A binder for this site on a bacterial thioesterase domain-containing protein has to satisfy two kinds of chemistry at once. An exposed strand edge offers backbone groups that need hydrogen-bond partners, while the neighboring helix and loops mix aromatic and aliphatic side chains with polar and charged ones.

The target sequence is: MIIGEYKIRPRYNEVDQMGYVYHANYVNYCHQARTELLRQFGINDKVLEDNNIMLPVIEMNLRYLKPTGYDEELTVRTKIKELPKVRFKFEFEFENGRGEKTCTATSTVVFVDSKTRKPHQVPDMIVSALQNEFQLVV

The starting design, a 64-residue minibinder, is: GEEDAREFAELYKRFARDSGGELDEDGKAVIKKPSFKPPVPEEIKEVVMDLRARTVSIKGPLNN

The two are predicted to dock like this:
Amino acid sequence: MIIGEYKIRPRYNEVDQMGYVYHANYVNYCHQARTELLRQFGINDKVLEDNNIMLPVIEMNLRYLKPTGYDEELTVRTKIKELPKVRFKFEFEFENGRGEKTCTATSTVVFVDSKTRKPHQVPDMIVSALQNEFQLVV
Amino acid sequence: GEEDAREFAELYKRFARDSGGELDEDGKAVIKKPSFKPPVPEEIKEVVMDLRARTVSIKGPLNN
Repeated sequence: MIIGEYKIRPRYNEVDQMGYVYHANYVNYCHQARTELLRQFGINDKVLEDNNIMLPVIEMNLRYLKPTGYDEELTVRTKIKELPKVRFKFEFEFENGRGEKTCTATSTVVFVDSKTRKPHQVPDMIVSALQNEFQLVV
Repeated sequence: GEEDAREFAELYKRFARDSGGELDEDGKAVIKKPSFKPPVPEEIKEVVMDLRARTVSIKGPLNN
């Protein structure tokens, strides 16, 4: 299982006049956390572009547990529980500075060839980048 | 608490309005072809909100 951590401090334009983070911004926070996790495995925007791989999100589900205030640092834990095959699934857990969960989310990603615009299964290069975290080695 | 519930209600009402819809009296919304305000890199086809469950479901592009 892969687990990454990413820290986000909501900006002034991401909160309402009472200082609470707009819930829609959590969608972008998930994208930032996913992008950072994949980058740590060498799967960055340039690598994806050079290999004609697009990673569209086809579904997200979010559950909001606590409002997040202005000036609160969020820790996002991003999990990949299985090697992708047809779908690439991510789980997100947001935690405030008090150790409280503020939001949980899932996203489902597919692989699309940027030239043909057709979906396909996971490219070998992505399996190779991630597989060591899922190897059963005693 | 009850303060959290009021703040959630306002945040959900805002999310629904910003997406081009409105919560019904049961705190639910289904918004087709939403005008999603925060930048999202993927095309959004539908947003389903349920304030009582504290959930939002977002459907992006369905590719062949």

All structures and binding outcomes described here are predictions from a computational model, and none has been measured in an experiment.

The starting binder meets the target in three regions. Its first helix lays F8, L11, Y12 and F15 around target H23. A loop spanning binder F36 to E42 crosses the target helix at A24, V27 and H31. Its third strand pairs with the target's strand edge, where binder R54, V56 and I58 form backbone hydrogen bonds with target Y64, L62 and M60, respectively. Each trial modifies the best design so far, called the reference, and is judged against it.

Trial 1 makes the replacement T to R at position 55, where the binder's strand threonine rests against target R63. The variant is less likely to bind, by the model, and cannot be placed on the target with confidence. Repulsion between neighboring arginines is a plausible cause, as is the loss of a β-branched residue well suited to a strand.

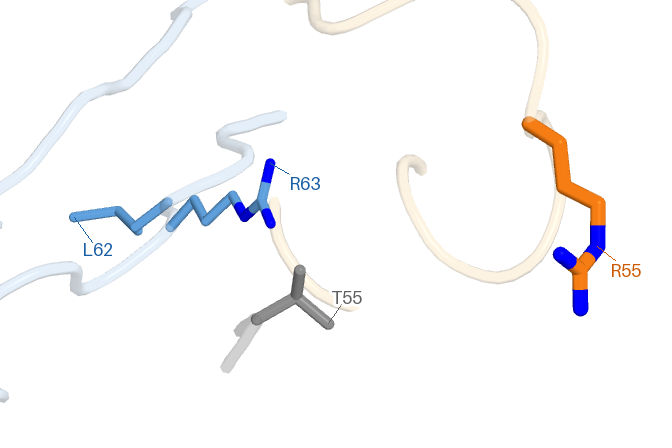
T to R at binder position 55 is shown with target L62 and R63, with the old side chain gray, the new one orange and the target residues blue. Each close-up shows one of several predicted models, with close polar atoms joined by dashes; a bond that most other predictions lack is treated as absent in the text.

Trial 2 combines P to F at position 41 with E to D at position 42, both in the binder loop. The proline touches target H31, and the glutamate lies against target P56 and V57. The calculation favors the pair, and this variant becomes the reference. F41 now contacts target V57 and M60, D42 has no steady partner, and binder P38 gains contact with target V27, while the side of binder R54 no longer rests on target Y64. Burial of the phenyl ring against nonpolar side chains may explain the gain, although neither replacement is tested alone.

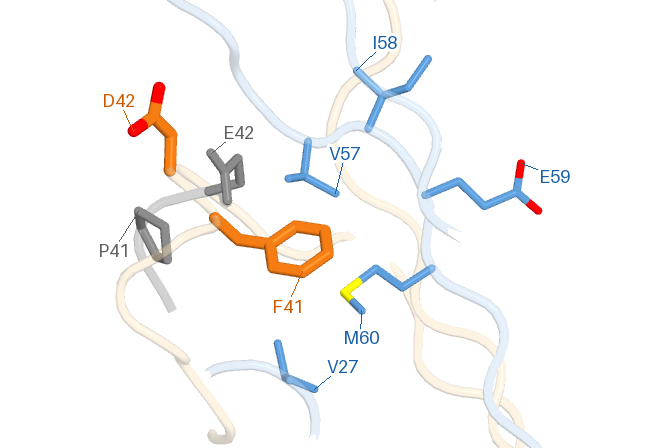
P to F at position 41 and E to D at position 42 are shown with target V27, V57, I58, E59 and M60.

Trial 3 introduces V to Q at position 56, whose valine pairs with the backbone of target L62 and leans on target Y64. This replacement is strongly disfavored by the calculation, and no reliable complex emerges. Glutamine probably fits poorly because it puts a flexible, polar group where a compact hydrocarbon supports the strand pairing.

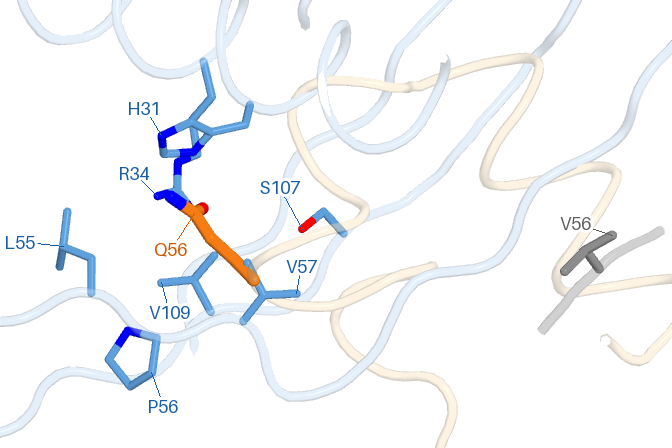
V to Q at position 56 is shown with target residues including H31, R34, P56 and V57.

In trial 4, the replacement is S to T at position 57, a strand serine that hydrogen bonds to target N61. The model finds the variant about as likely to bind as the reference, which is retained. Threonine keeps that bond and adds contact with target E59, and binder L62 reaches target I58. The shared hydroxyl seems to do the same job in either residue.

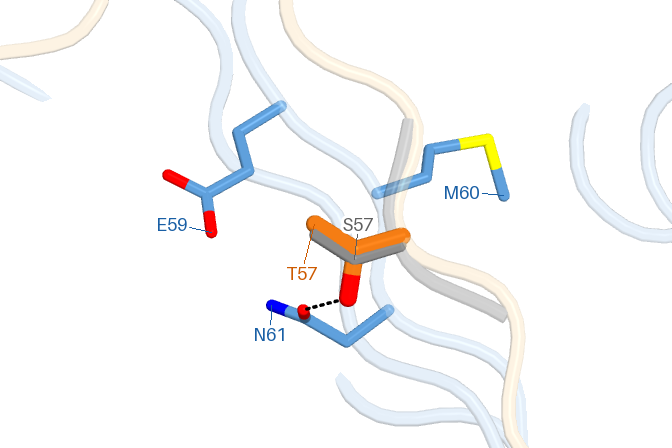
S to T at position 57 appears with target E59, M60 and N61.

Trial 5 pairs Y to F at position 12 with V to I at position 56. The helix tyrosine touches target H23 and Y64, and the valine meets target L62 and Y64. The calculation shows no clear preference, so neither replacement is kept. F12 retains the tyrosine's partners, and I56 retains the valine's while also reaching target H23, which binder F15 no longer touches. The result suggests that the tyrosine hydroxyl is dispensable and that a slightly larger β-branched residue fits the strand, at least in combination.

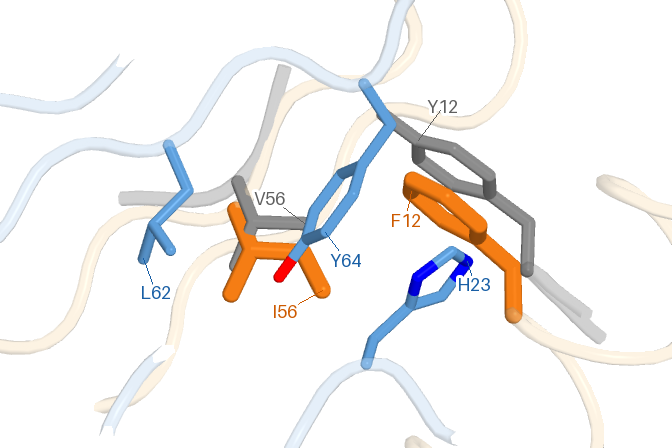
Y to F at position 12 and V to I at position 56 are drawn with target H23, L62 and Y64.

Trial 6 tests T to D at position 55, next to target R63, together with N to M at position 64, the binder's terminal residue, which has no consistent target contact. Binding becomes much less likely, by the model, and the binder's placement is uncertain. The two effects cannot be separated. Still, an acid offers no evident benefit beside target R63, and the loss of threonine's strand preference would fit both this result and trial 1 better than charge alone.

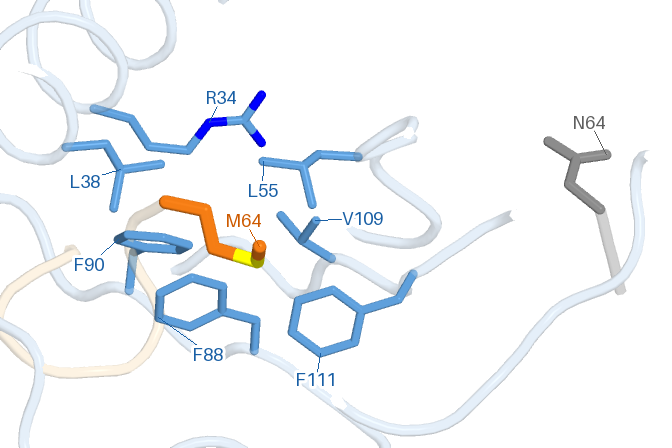
N to M at position 64 is shown with target residues including R34, L38, F88 and F111.

Trial 7 makes the replacement R to A at position 14, where the helix arginine both lies against target Y22 and hydrogen bonds to it. The predicted likelihood of binding is essentially unchanged, and the reference stands. Alanine still touches target Y22 without the hydrogen bond, which implies that this bond contributes little.

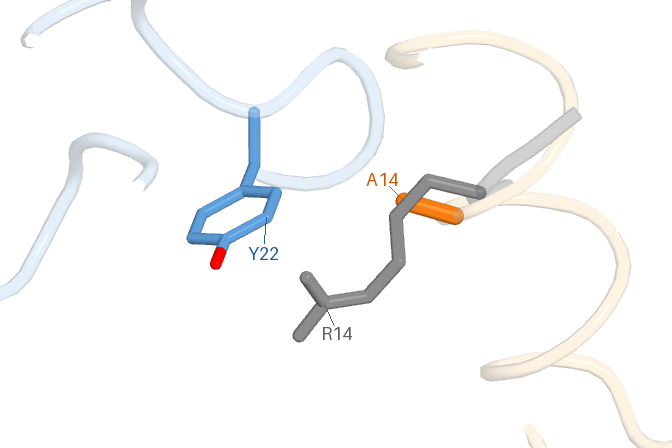
R to A at position 14 appears beside target Y22.

Trial 8 examines F to Y at position 15, whose ring sits against target H23 and A24. The calculation disfavors it. Y15 hydrogen bonds to the backbone of target V21 and contacts target Y22 and H23, but leaves A24. Binder R14 shifts from target Y22 to M18, and binder E7 gains a hydrogen bond to target Y20. Accommodating the hydroxyl may draw the ring out of a better nonpolar fit, at a cost that the new bonds do not repay.

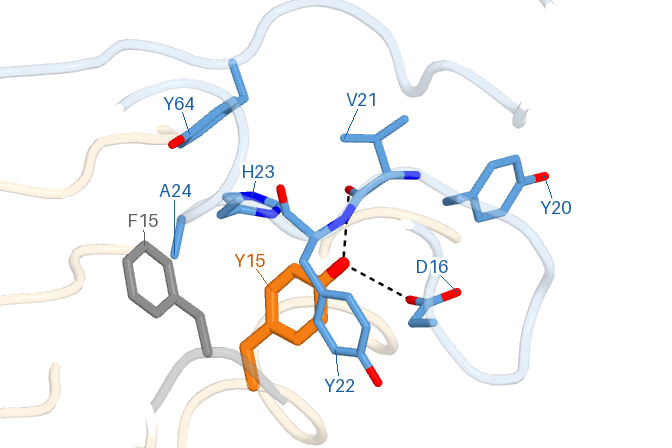
F to Y at position 15 is shown with target residues including V21, Y22, H23 and A24.

Trial 9 combines E to Q at position 7 with V to T at position 40. The helix glutamate lies against target M18 and Y20, and the loop valine against target H31. By the model, this variant is far less likely to bind, and it yields no dependable arrangement of the two chains. A hydroxyl at position 40 could weaken a nonpolar contact, but either replacement may be responsible.

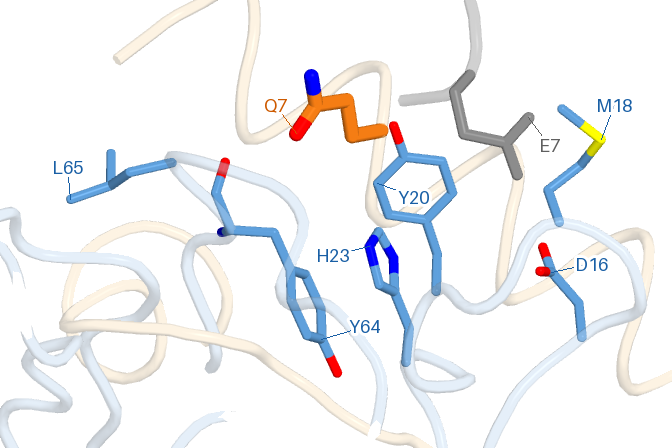
E to Q at position 7 is drawn with target residues including D16, M18 and Y20.

Trial 10 joins E to Y at position 7, beside target M18 and Y20, with S to A at position 57, the hydrogen-bond partner of target N61. The pair is heavily disfavored by the calculation, with no trustworthy geometry to inspect. Alanine cannot make the serine's side-chain bond, and tyrosine may be too bulky for its site, but their shares of the loss are unknown.

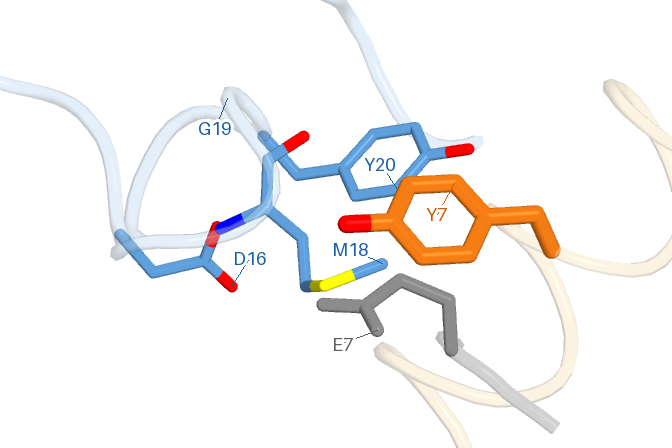
E to Y at position 7 appears with target D16, M18, G19 and Y20.

In trial 11, the replacements are F to P at position 15 and A to M at position 53. The phenylalanine contacts target H23 and A24, whereas the loop alanine only grazes target R63. The model rates binding as much less likely and does not settle on a complex. Proline is the likelier cause, since it removes the ring and tends to break helices, although a contribution from methionine is not excluded.

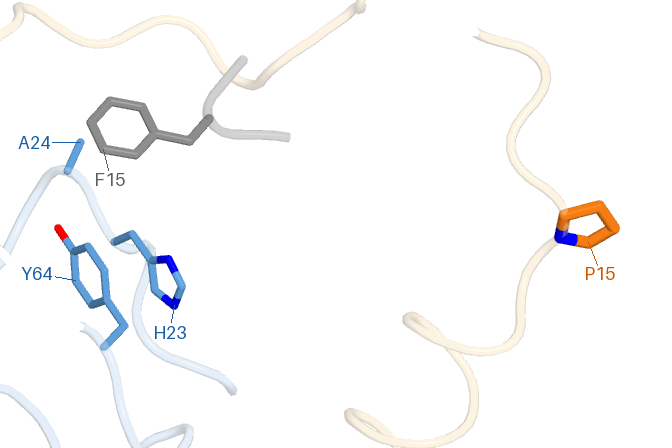
F to P at position 15 is shown with target H23, A24 and Y64.

Trial 12 couples Y to V at position 12 with F to Y at position 41. The old tyrosine touches target H23 and Y64, and the old phenylalanine touches target V57 and M60. The calculation strongly disfavors the combination, and its contacts cannot be assigned reliably. Valine offers less surface and suits a helix poorly, while the new tyrosine brings a hydroxyl to a nonpolar patch, so either could account for the result.

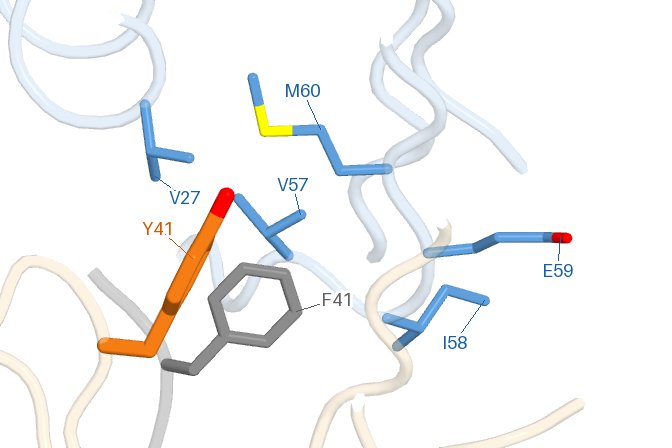
F to Y at position 41 is drawn with target V27, V57, I58, E59 and M60.

Trial 13 introduces P to N at position 38, where the loop proline rests on target V27. The variant is more likely to bind, by the model, and becomes the reference. N38 hydrogen bonds to target N28, and binder V40 takes up contact with target V27. The loop thus appears to gain a polar partner while keeping the nonpolar surface covered, perhaps helped by a less constrained backbone.

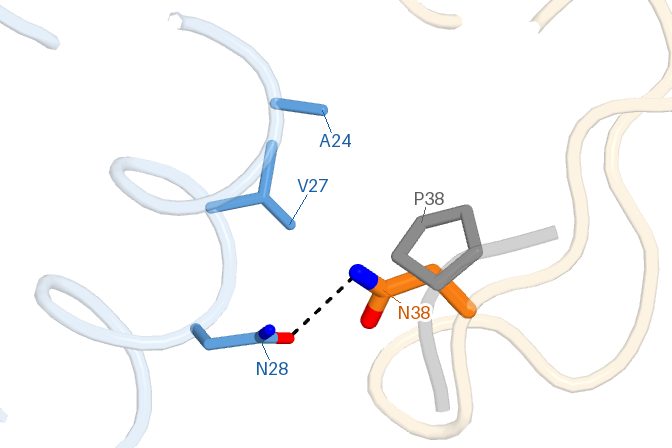
P to N at position 38 appears with target A24, V27 and N28.

Trial 14 applies S to T at position 57 to this new reference, in which the serine still hydrogen bonds to target N61. The replacement is neither favored nor disfavored and is not carried forward. Threonine preserves the bond and lies against target E59 and N61, but as in trial 4, its extra methyl group seems to add little.

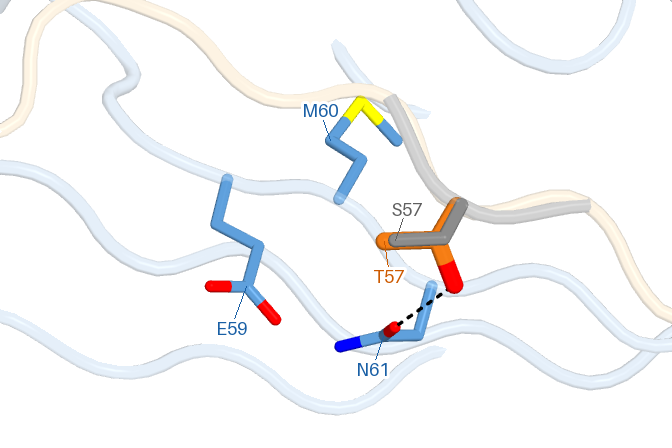
S to T at position 57 is shown with target E59, M60 and N61.

Trial 15 tests E to I at position 7. The glutamate touches target M18 and Y20 and holds its negative charge near that of target D16. The calculation strongly favors the variant, which becomes the reference. I7 contacts target Y20 and P67. Elsewhere, binder D4 forms a salt bridge with target K66, binder E10 meets target M18, and binder F41 reaches target E59. Binder L11 loses target Y20, and binder R54 loses its hydrogen bond to the backbone of target L65. Relief of charge repulsion and a well-fitting nonpolar shape probably act together, since neutral residues at this position do not rescue the paired replacements of trials 9 and 10.

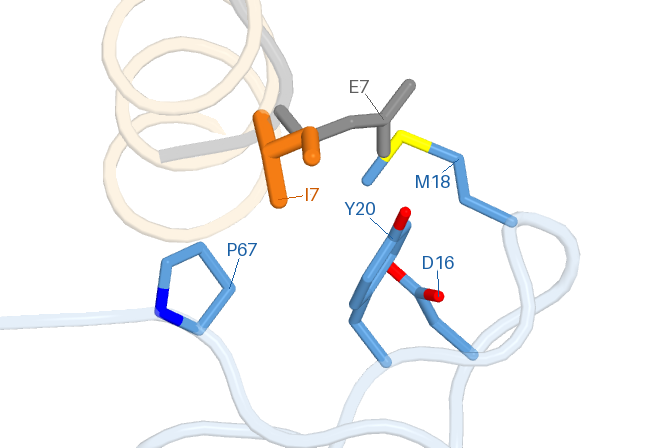
E to I at position 7 is drawn with target D16, M18, Y20 and P67.

Trial 16 makes the replacement I to M at position 7, where isoleucine lies against target Y20 and P67. The resulting design is far less likely to bind, by the model. Methionine touches the same residues, and binder R54 even regains contact with target Y64 and its hydrogen bond to target L65, so the contacts do not explain the loss. One possibility is that the compact, branched isoleucine fits more firmly than a long, flexible chain.

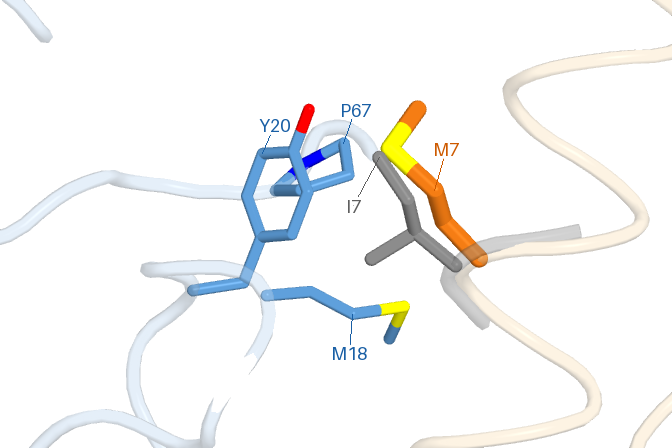
I to M at position 7 appears with target M18, Y20 and P67.

The best design overall is that of trial 15. It carries E to I at position 7, P to N at position 38, P to F at position 41 and E to D at position 42. By the model, it is far more likely to bind than the starting design, and its interface is predicted with confidence.

Its sequence is: GEEDARIFAELYKRFARDSGGELDEDGKAVIKKPSFKNPVFDEIKEVVMDLRARTVSIKGPLNN

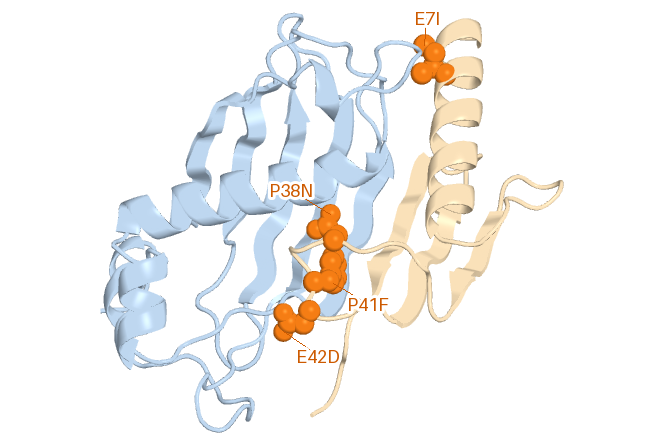
The final complex is shown with the target pale blue, the binder pale orange and the side chains that differ from the start as orange spheres.

For this target, the predictions favor a binder that pairs with the exposed strand and covers the adjacent surface with closely fitting side chains. The backbones of binder R54, V56, I58 and G60 carry the pairing. Along that strand, the calculation is best satisfied by threonine at position 55, a β-branched hydrocarbon at 56, and serine or threonine at 57 to meet target N61. In the binder helix, it favors isoleucine at position 7 against target Y20 and P67, phenylalanine at 15, and probably an aromatic ring at 12. Binder F8 and L11 also line this face but are never varied, while position 14 tolerates alanine. In the binder loop, the favored arrangement has asparagine at 38 for target N28, valine at 40, and phenylalanine at 41 against target V57 and M60, the last introduced only alongside aspartate at 42.

The predictions argue against glutamate or methionine at binder position 7, tyrosine at 15, arginine at 55 and glutamine at 56. Evidence from paired replacements also cautions, less firmly, against proline in the helix, a small residue at 12, added hydroxyls at 40 and 41, aspartate at 55 and loss of the hydroxyl at 57.